Researcher: The target is a bacterial PilZ domain protein: MIDRTAVGFINTRRANRIDWDRPVSIVSPVLVSGHSINVSATGILVSLPRDPFLQVGTRVALAIPHMDGHATLTVRGNVVRVEHSPDDVLVAINLA
The starting design is a 94-residue minibinder: HKKKKIKLFKKAIDKMAKILIKGDLKDPDLTGKIQRAILFFFAMVSEVKKSKDPEKLMEEMKEYAAEFLEYLERVEERDPEFEELIEILEEILE

Here is the predicted structure of the unmutated complex.
């Protein structure tokens, strides 16, 4: 009756942020190419060169080239934050 | 020895990618955990090459792998792709 197990993923919030710069593209609902900034246990932050006009809560598909040039990996998540700056637009995506 | 571990992590990434591509898993929690694990390993393998303390980062990767393996062992669905992923993770942790 009792769930005795706590998964280690639950233990930390933003403790495991890893700087990570890779070409990435949002491919749904819009097509915009940019690059990743960092990855955490829950999500990914990307930089786009122009405004994708995505609202918080929008479900997106993110295409990421596989290491060593293998097939492109597509993951899905929800936009949780959008920050505009003079140089780019930062989009935080939760991969739940 | 680090090159061997990195190759095993890359093999795990490839296997997880195949699992995600092959079909819709019926368990959204499992799907989410695989998506997070694949990107986390992908990012950490990249970072290990330029880390100031690659041994510490490797240990973090192994701790995460151990937690993920523990989760996978509780999953009731035992598709051959999952068995291969489990074997790779076990080899990482040897």
């Amino acid at each position: 009756m009792i769930d005795r197990t706590a998964v280690g993923f639950i233990n930390t919030r933003r403790a495991n942020r890893i700087d990570w710069d890779r070409p990435v593209s949002i491919v749904s609902p819009v097509l915009v190419s940019g690059h990743s900034i960092n990855v955490s246990a829950t999500g990914i932050l990307v930089s786009l060169p122009r405004d994708p006009f995505l609202q918080v809560g929008t479900r997106v598909a993110l295409a990421i080239p596989h290491m060593d040039g293998h097939a492109t990996l597509t993951v899905r998540g929800n936009v949780v934050r959008v920050e505009h700056s003079p140089d780019d637009v930062l989009v935080a995506i939760n991969l739940a | 020895h680090k090159k061997k571990k990195i190759k095993l992590f890359k093999k795990a990434i490839d296997k997880m990618a195949k699992i995600l591509i092959k079909g819709d898993l019926k368990d959204p929690d499992l799907t989410g955990k695989i998506q997070r694990a694949i990107l986390f390993f992908f990012a950490m393998v990249s970072e290990v090459k330029k880390s100031k303390d690659p041994e510490k980062l490797m240990e973090e990767m192994k701790e995460y792998a151990a937690e993920f393996l523990e989760y996978l062992e509780r999953v009731e669905e035992r598709d051959p792709e999952f068995e291969e992923l489990i074997e790779i993770l076990e080899e990482i942790l040897e």
How does it sit?

Modeller: All structures and binding outcomes here are computed, not measured. The binder's second helix lies against the target's strands. Its L39, F42 and A43 gather around target W20, while F40, M44 and E47 touch target I18. Binder Q35 and R36 hydrogen-bond to target backbone, and the first helix reaches target M67.

Researcher: Binder R36 hydrogen-bonds to target A41, binder L39 rests against target W20, I64, V75 and L95, and binder E67 has no steady contact. Would R36E with L39I and E67G bind weaker or stronger?

Modeller: Weaker, most likely, with no reliable pose. Reversing a charge, reshaping a central side chain or loosening the third helix with glycine could each be responsible.

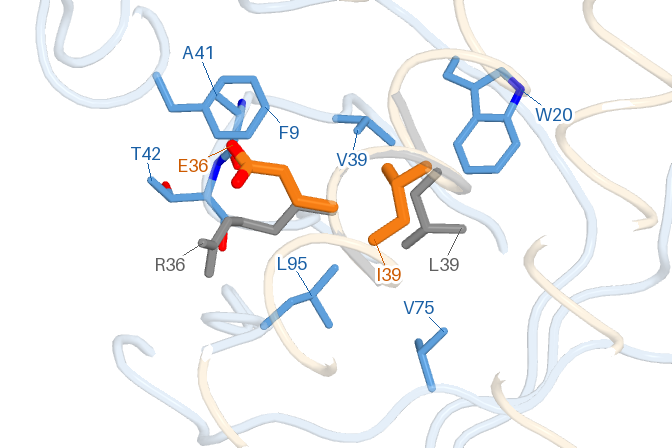
L39I and R36E overlaid on the earlier pose near target W20, A41 and V75, with old side chains gray, new ones orange and target residues blue. Here and below, any dashes link polar atoms that lie close in one sampled model; a bond that most other predictions lack is treated as absent in the text.

Researcher: Binder Q35 touches target V75 and hydrogen-bonds to the R76 backbone. How does binding shift, if at all, with Q35S?

Modeller: It shifts downward in the prediction, and the placement becomes uncertain. Serine may be too short to keep that bond in this pose.

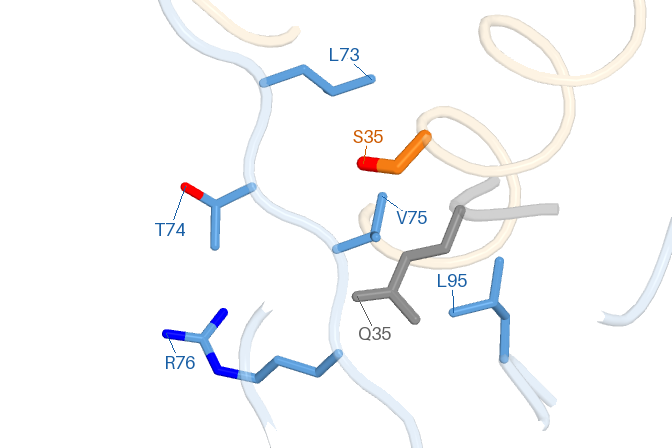
Q35S beside target T74, V75 and R76.

Researcher: Binder F42 lies against target W20, H66 and M67. What would happen if the binder took on F42V?

Modeller: Predicted binding weakens, and no clear pose emerges. Valine probably cannot cover the surface that the ring does.

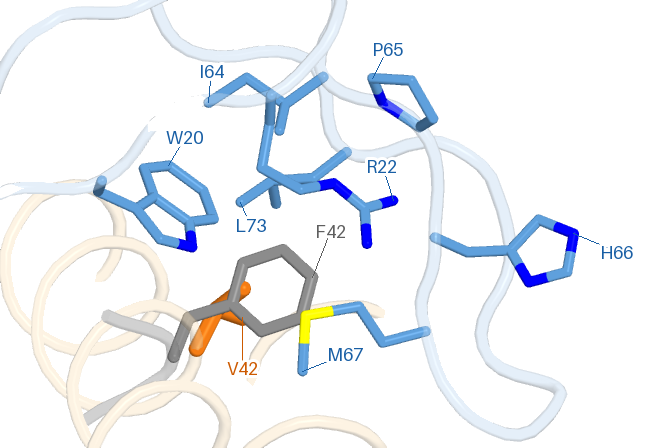
F42V near target W20, H66 and M67.

Researcher: Binder Y64, in the third helix, has no steady target contact. Would Y64W be weaker or stronger than the running best?

Modeller: Weaker, most likely, without a dependable pose. No lost contact explains it, though the larger ring may crowd its surroundings.

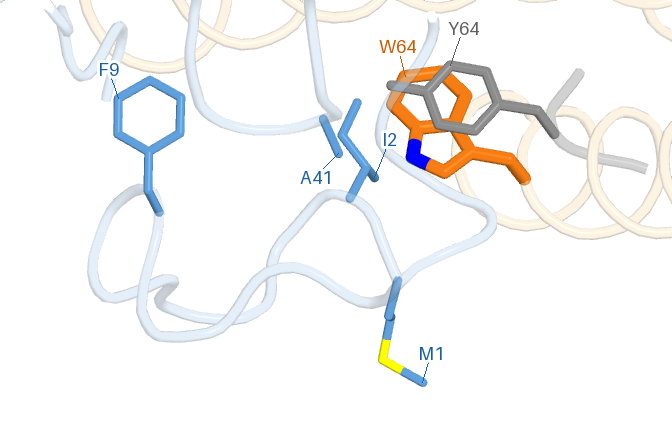
Y64W with target F9 and A41.

Researcher: Back at binder F42, against target W20, H66 and M67, does F42Y shift binding?

Modeller: It is predicted to stay about level. Tyrosine touches the same residues, suggesting that the ring does the work and the hydroxyl adds little. The starting design remains the running best.

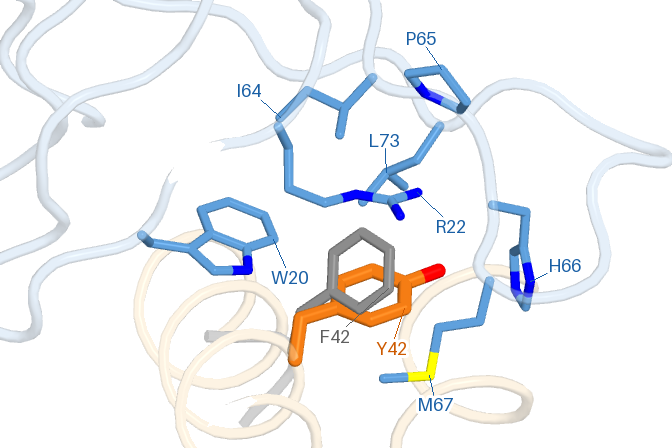
F42Y near target W20, H66 and M67.

Researcher: How would binding shift with Q35Y, replacing the glutamine that meets target V75 and R76?

Modeller: It would likely weaken, and the binder has no convincing placement. Like serine, tyrosine may fail to reproduce glutamine's backbone hydrogen bond.

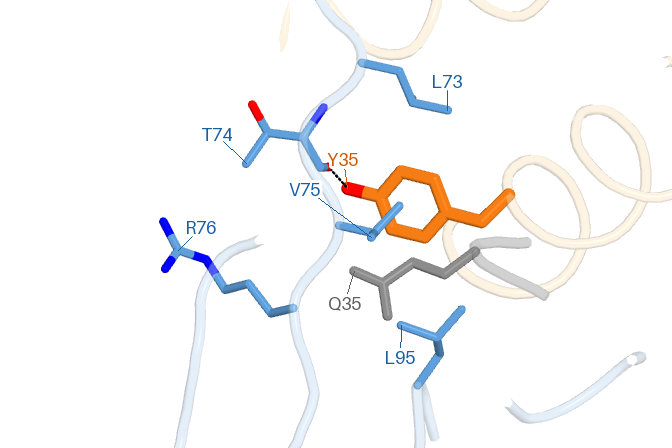
Q35Y beside target V75, R76 and L95.

Researcher: Binder Y64 still has no steady partner. Would Y64L bind weaker or stronger?

Modeller: Stronger, most likely, so it becomes the running best. The leucine meets target F9, as does binder A37. Binder F40 gains target V39, while binder R36 stops packing against target A41. A smaller side chain may let the surfaces settle together.

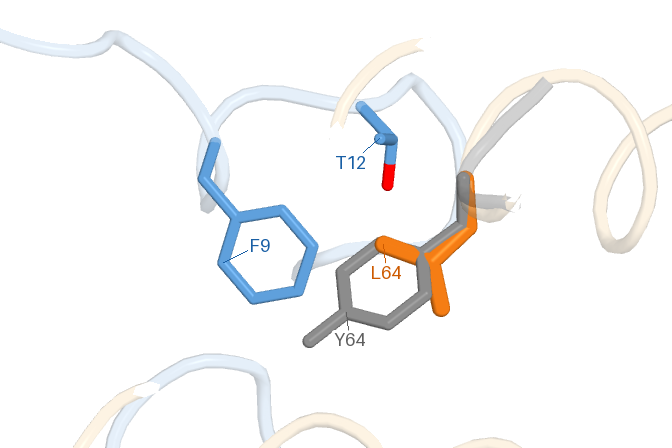
Y64L with target F9 and T12.

Researcher: Binder G32 only grazes target L95 and A96, and binder A43 sits against target I18, W20 and V39. How does binding shift with G32N plus A43V?

Modeller: Sharply downward in the prediction, with no trustworthy pose. Both add bulk to the binding face, but their effects cannot be separated.

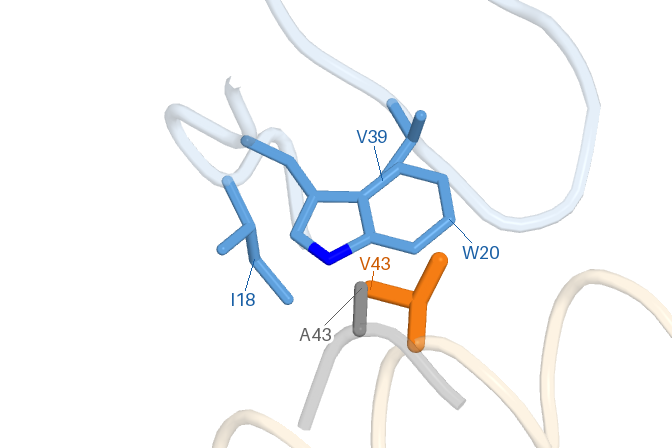
A43V among target I18, W20 and V39.

Researcher: Binder R36 now touches target I10, T42 and L95, and binder F42 touches target W20, R22, H66 and M67. What if the binder took on R36V and F42H, with A43V at the target's I18 patch?

Modeller: Binding would probably strengthen, and all three are carried forward. Binder V36 meets target F9, A41, T42 and A96. Binder H42 hydrogen-bonds to target H66 and the M67 backbone, and V43 keeps alanine's partners. Binder A17 and I21 gain target L73, while M44 loses target I18. Compact nonpolar packing and a polar ring may suit these spots, but no single change can take the credit.

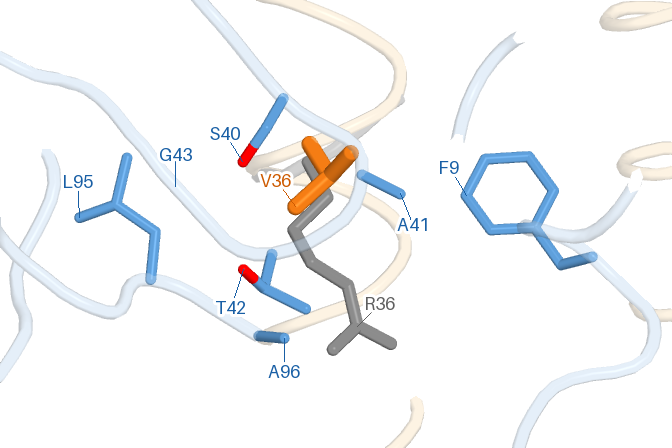
R36V near target F9, A41, T42 and A96.

Researcher: Binder I19, in the first helix, has no steady contact, and binder E67 now touches target F9. Would I19T with E67D be weaker or stronger?

Modeller: Stronger, most likely, and both join the running best. Neither new residue holds a steady target contact, so the contacts leave this gain unexplained.

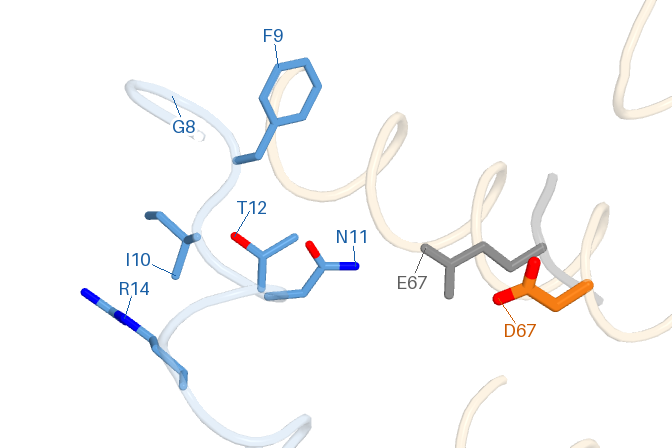
E67D with target F9, T12 and R14.

Researcher: Binder I13 touches target M67, and binder A17 touches target L73. How does binding shift with I13K and A17V?

Modeller: Far downward, by prediction. The pose moves, and binder K13 forms a salt bridge with target D68, but V17 has no steady partner. Binder K10, I21 and L39 lose target M67, L73 and I44, respectively. The charge pair apparently cannot repay the lost packing.

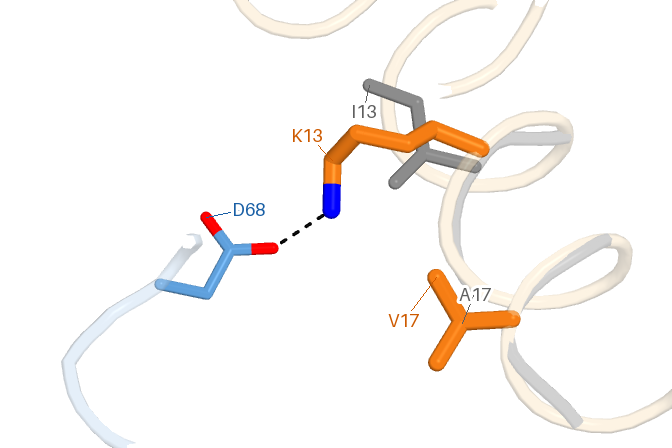
I13K and A17V with target D68, the old binder overlaid on the new pose.

Researcher: Binder F40 lies against target I18, V39 and S40, while binder E63 has no steady contact. What would F40Y with E63Q do?

Modeller: Binding would likely weaken greatly, with no reliable pose. The added hydroxyl may fit poorly against this patch, although E63Q could also contribute.

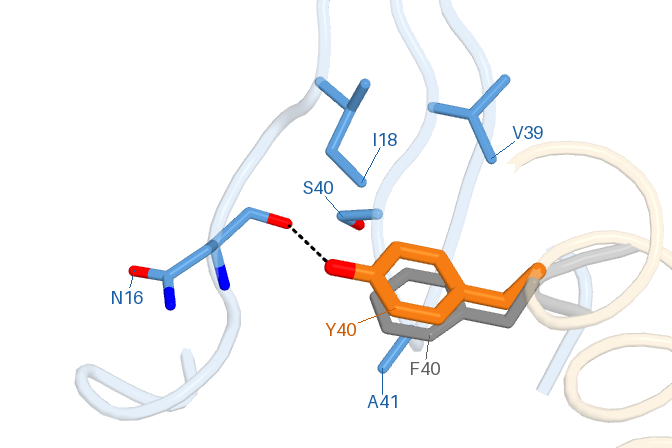
F40Y near target I18, V39 and S40.

Researcher: Binder G32 brushes target L95 and A96, and binder I38 rests on target L73. Would G32Y with I38V be weaker or stronger?

Modeller: Much weaker, most likely, and the placement is uncertain. Tyrosine may crowd the end of the target chain, or the shorter valine may lose its hold on target L73.

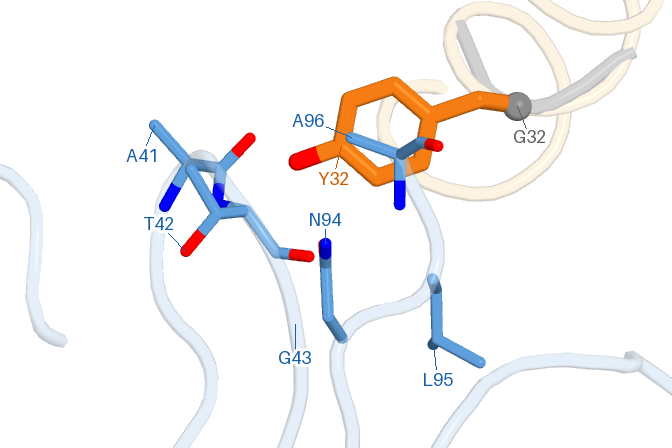
G32Y overlaid on the earlier pose near target L95 and A96.

Researcher: Binder G32 still skims target L95 and A96, while Q35 touches target V75 and hydrogen-bonds to the backbone of R76 and L95. How does binding shift with G32N and Q35S together?

Modeller: It shifts upward in the prediction, making this the running best. The pose moves, with binder N32 now bonding to the target's R76 backbone and S35 lightly touching target L73, T74 and V75. Binder V36, L39 and E47 gain target V75, I64 and I18, respectively, while the first helix loses contacts with target M67 and L73.

Each change appeared earlier in a variant predicted to be weaker. Here asparagine seems to take over the bond that serine gives up, though the intervening changes may matter too.

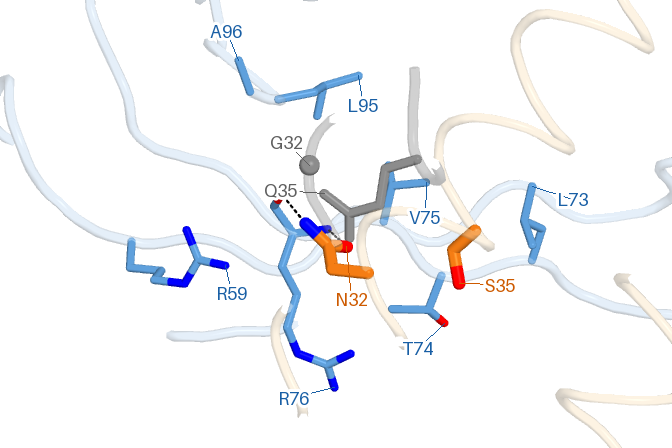
G32N and Q35S beside target T74, V75 and R76.

Researcher: In this pose, binder H42 touches target M67, binder E60 hydrogen-bonds to target N16, and binder D67 forms a salt bridge with target R14. What would H42W, E60K and D67S do?

Modeller: Binding would likely weaken, so none is kept. The tryptophan spreads across target W20, R22, M67 and D68, but K60 and S67 have no steady partners. Target V39 trades contact with binder L39 for F40. Losing the acidic residues' interactions may outweigh the larger ring's coverage.

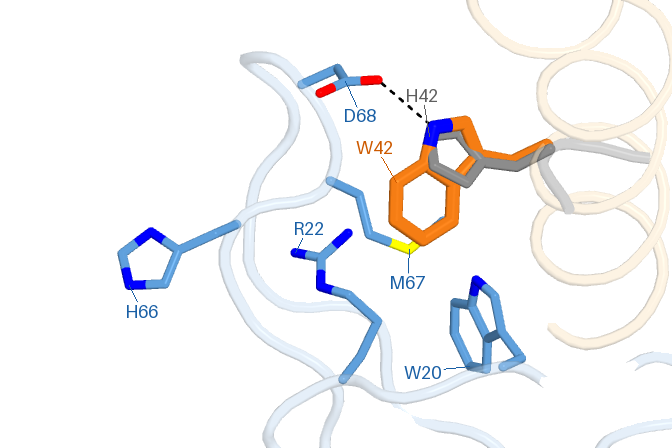
H42W near target W20, R22, M67 and D68.

Researcher: Binder L64 now just grazes target A41. Would L64A bind weaker or stronger?

Modeller: Stronger, most likely, and it is kept. Alanine also only grazes target A41, and binder F40 loses target I18, so the contacts offer no explanation. Still, tryptophan, tyrosine, leucine and alanine together suggest that less bulk suits this position.

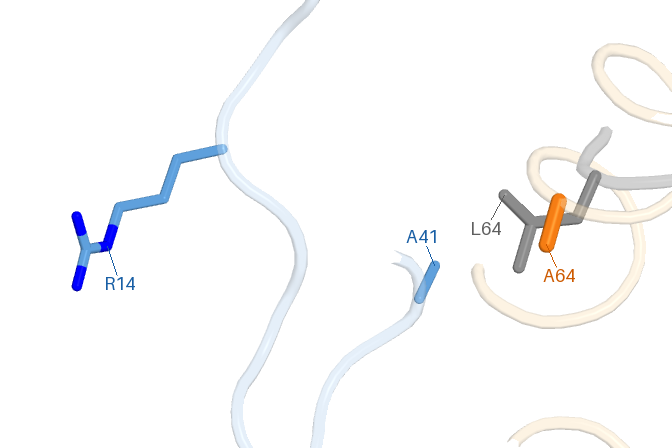
L64A with target R14 and A41.

Researcher: Which design is best overall?

Modeller: That variant, which carries I19T, G32N, Q35S, R36V, F42H, A43V, Y64A and E67D relative to the start. It has a confidently modelled interface and is predicted to bind far better than the starting design.

Its sequence is: HKKKKIKLFKKAIDKMAKTLIKGDLKDPDLTNKISVAILFFHVMVSEVKKSKDPEKLMEEMKEAAADFLEYLERVEERDPEFEELIEILEEILE

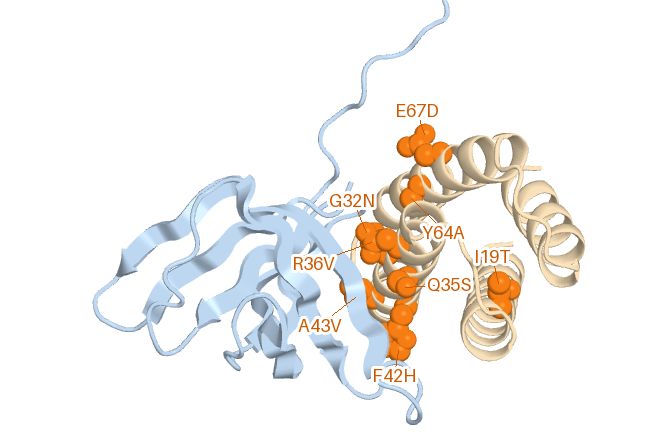
The whole final complex, with the target pale blue, the binder pale orange and side chains that differ from the start as orange spheres.

Researcher: What does this target want from a binder?

Modeller: The predictions favor a helix with a nonpolar middle. Binder L39 and V43 cover target W20 and V39, while V43, M44 and E47 meet target I18. Binder V36 rests on target V75 and L95, I38 on target L73, and F40 on target S40 and A41.

At the edge, they favor small polar side chains that reach target backbone: binder N32 to R76 and S35 to T74, introduced together. Binder position 42, beside target M67, seems to need a ring, with phenylalanine, tyrosine and histidine all tolerated. In the third helix, they favor a small residue at 64 and, less certainly, acidic ones at 60 and 67, near target N16 and R14.

They argue against bulk at binder position 64, valine at 42, and removing the backbone bond at 35 without a replacement. Tyrosine at 32 or 40, and trading first-helix packing for a salt bridge, also look unfavorable, although those changes came only in combinations.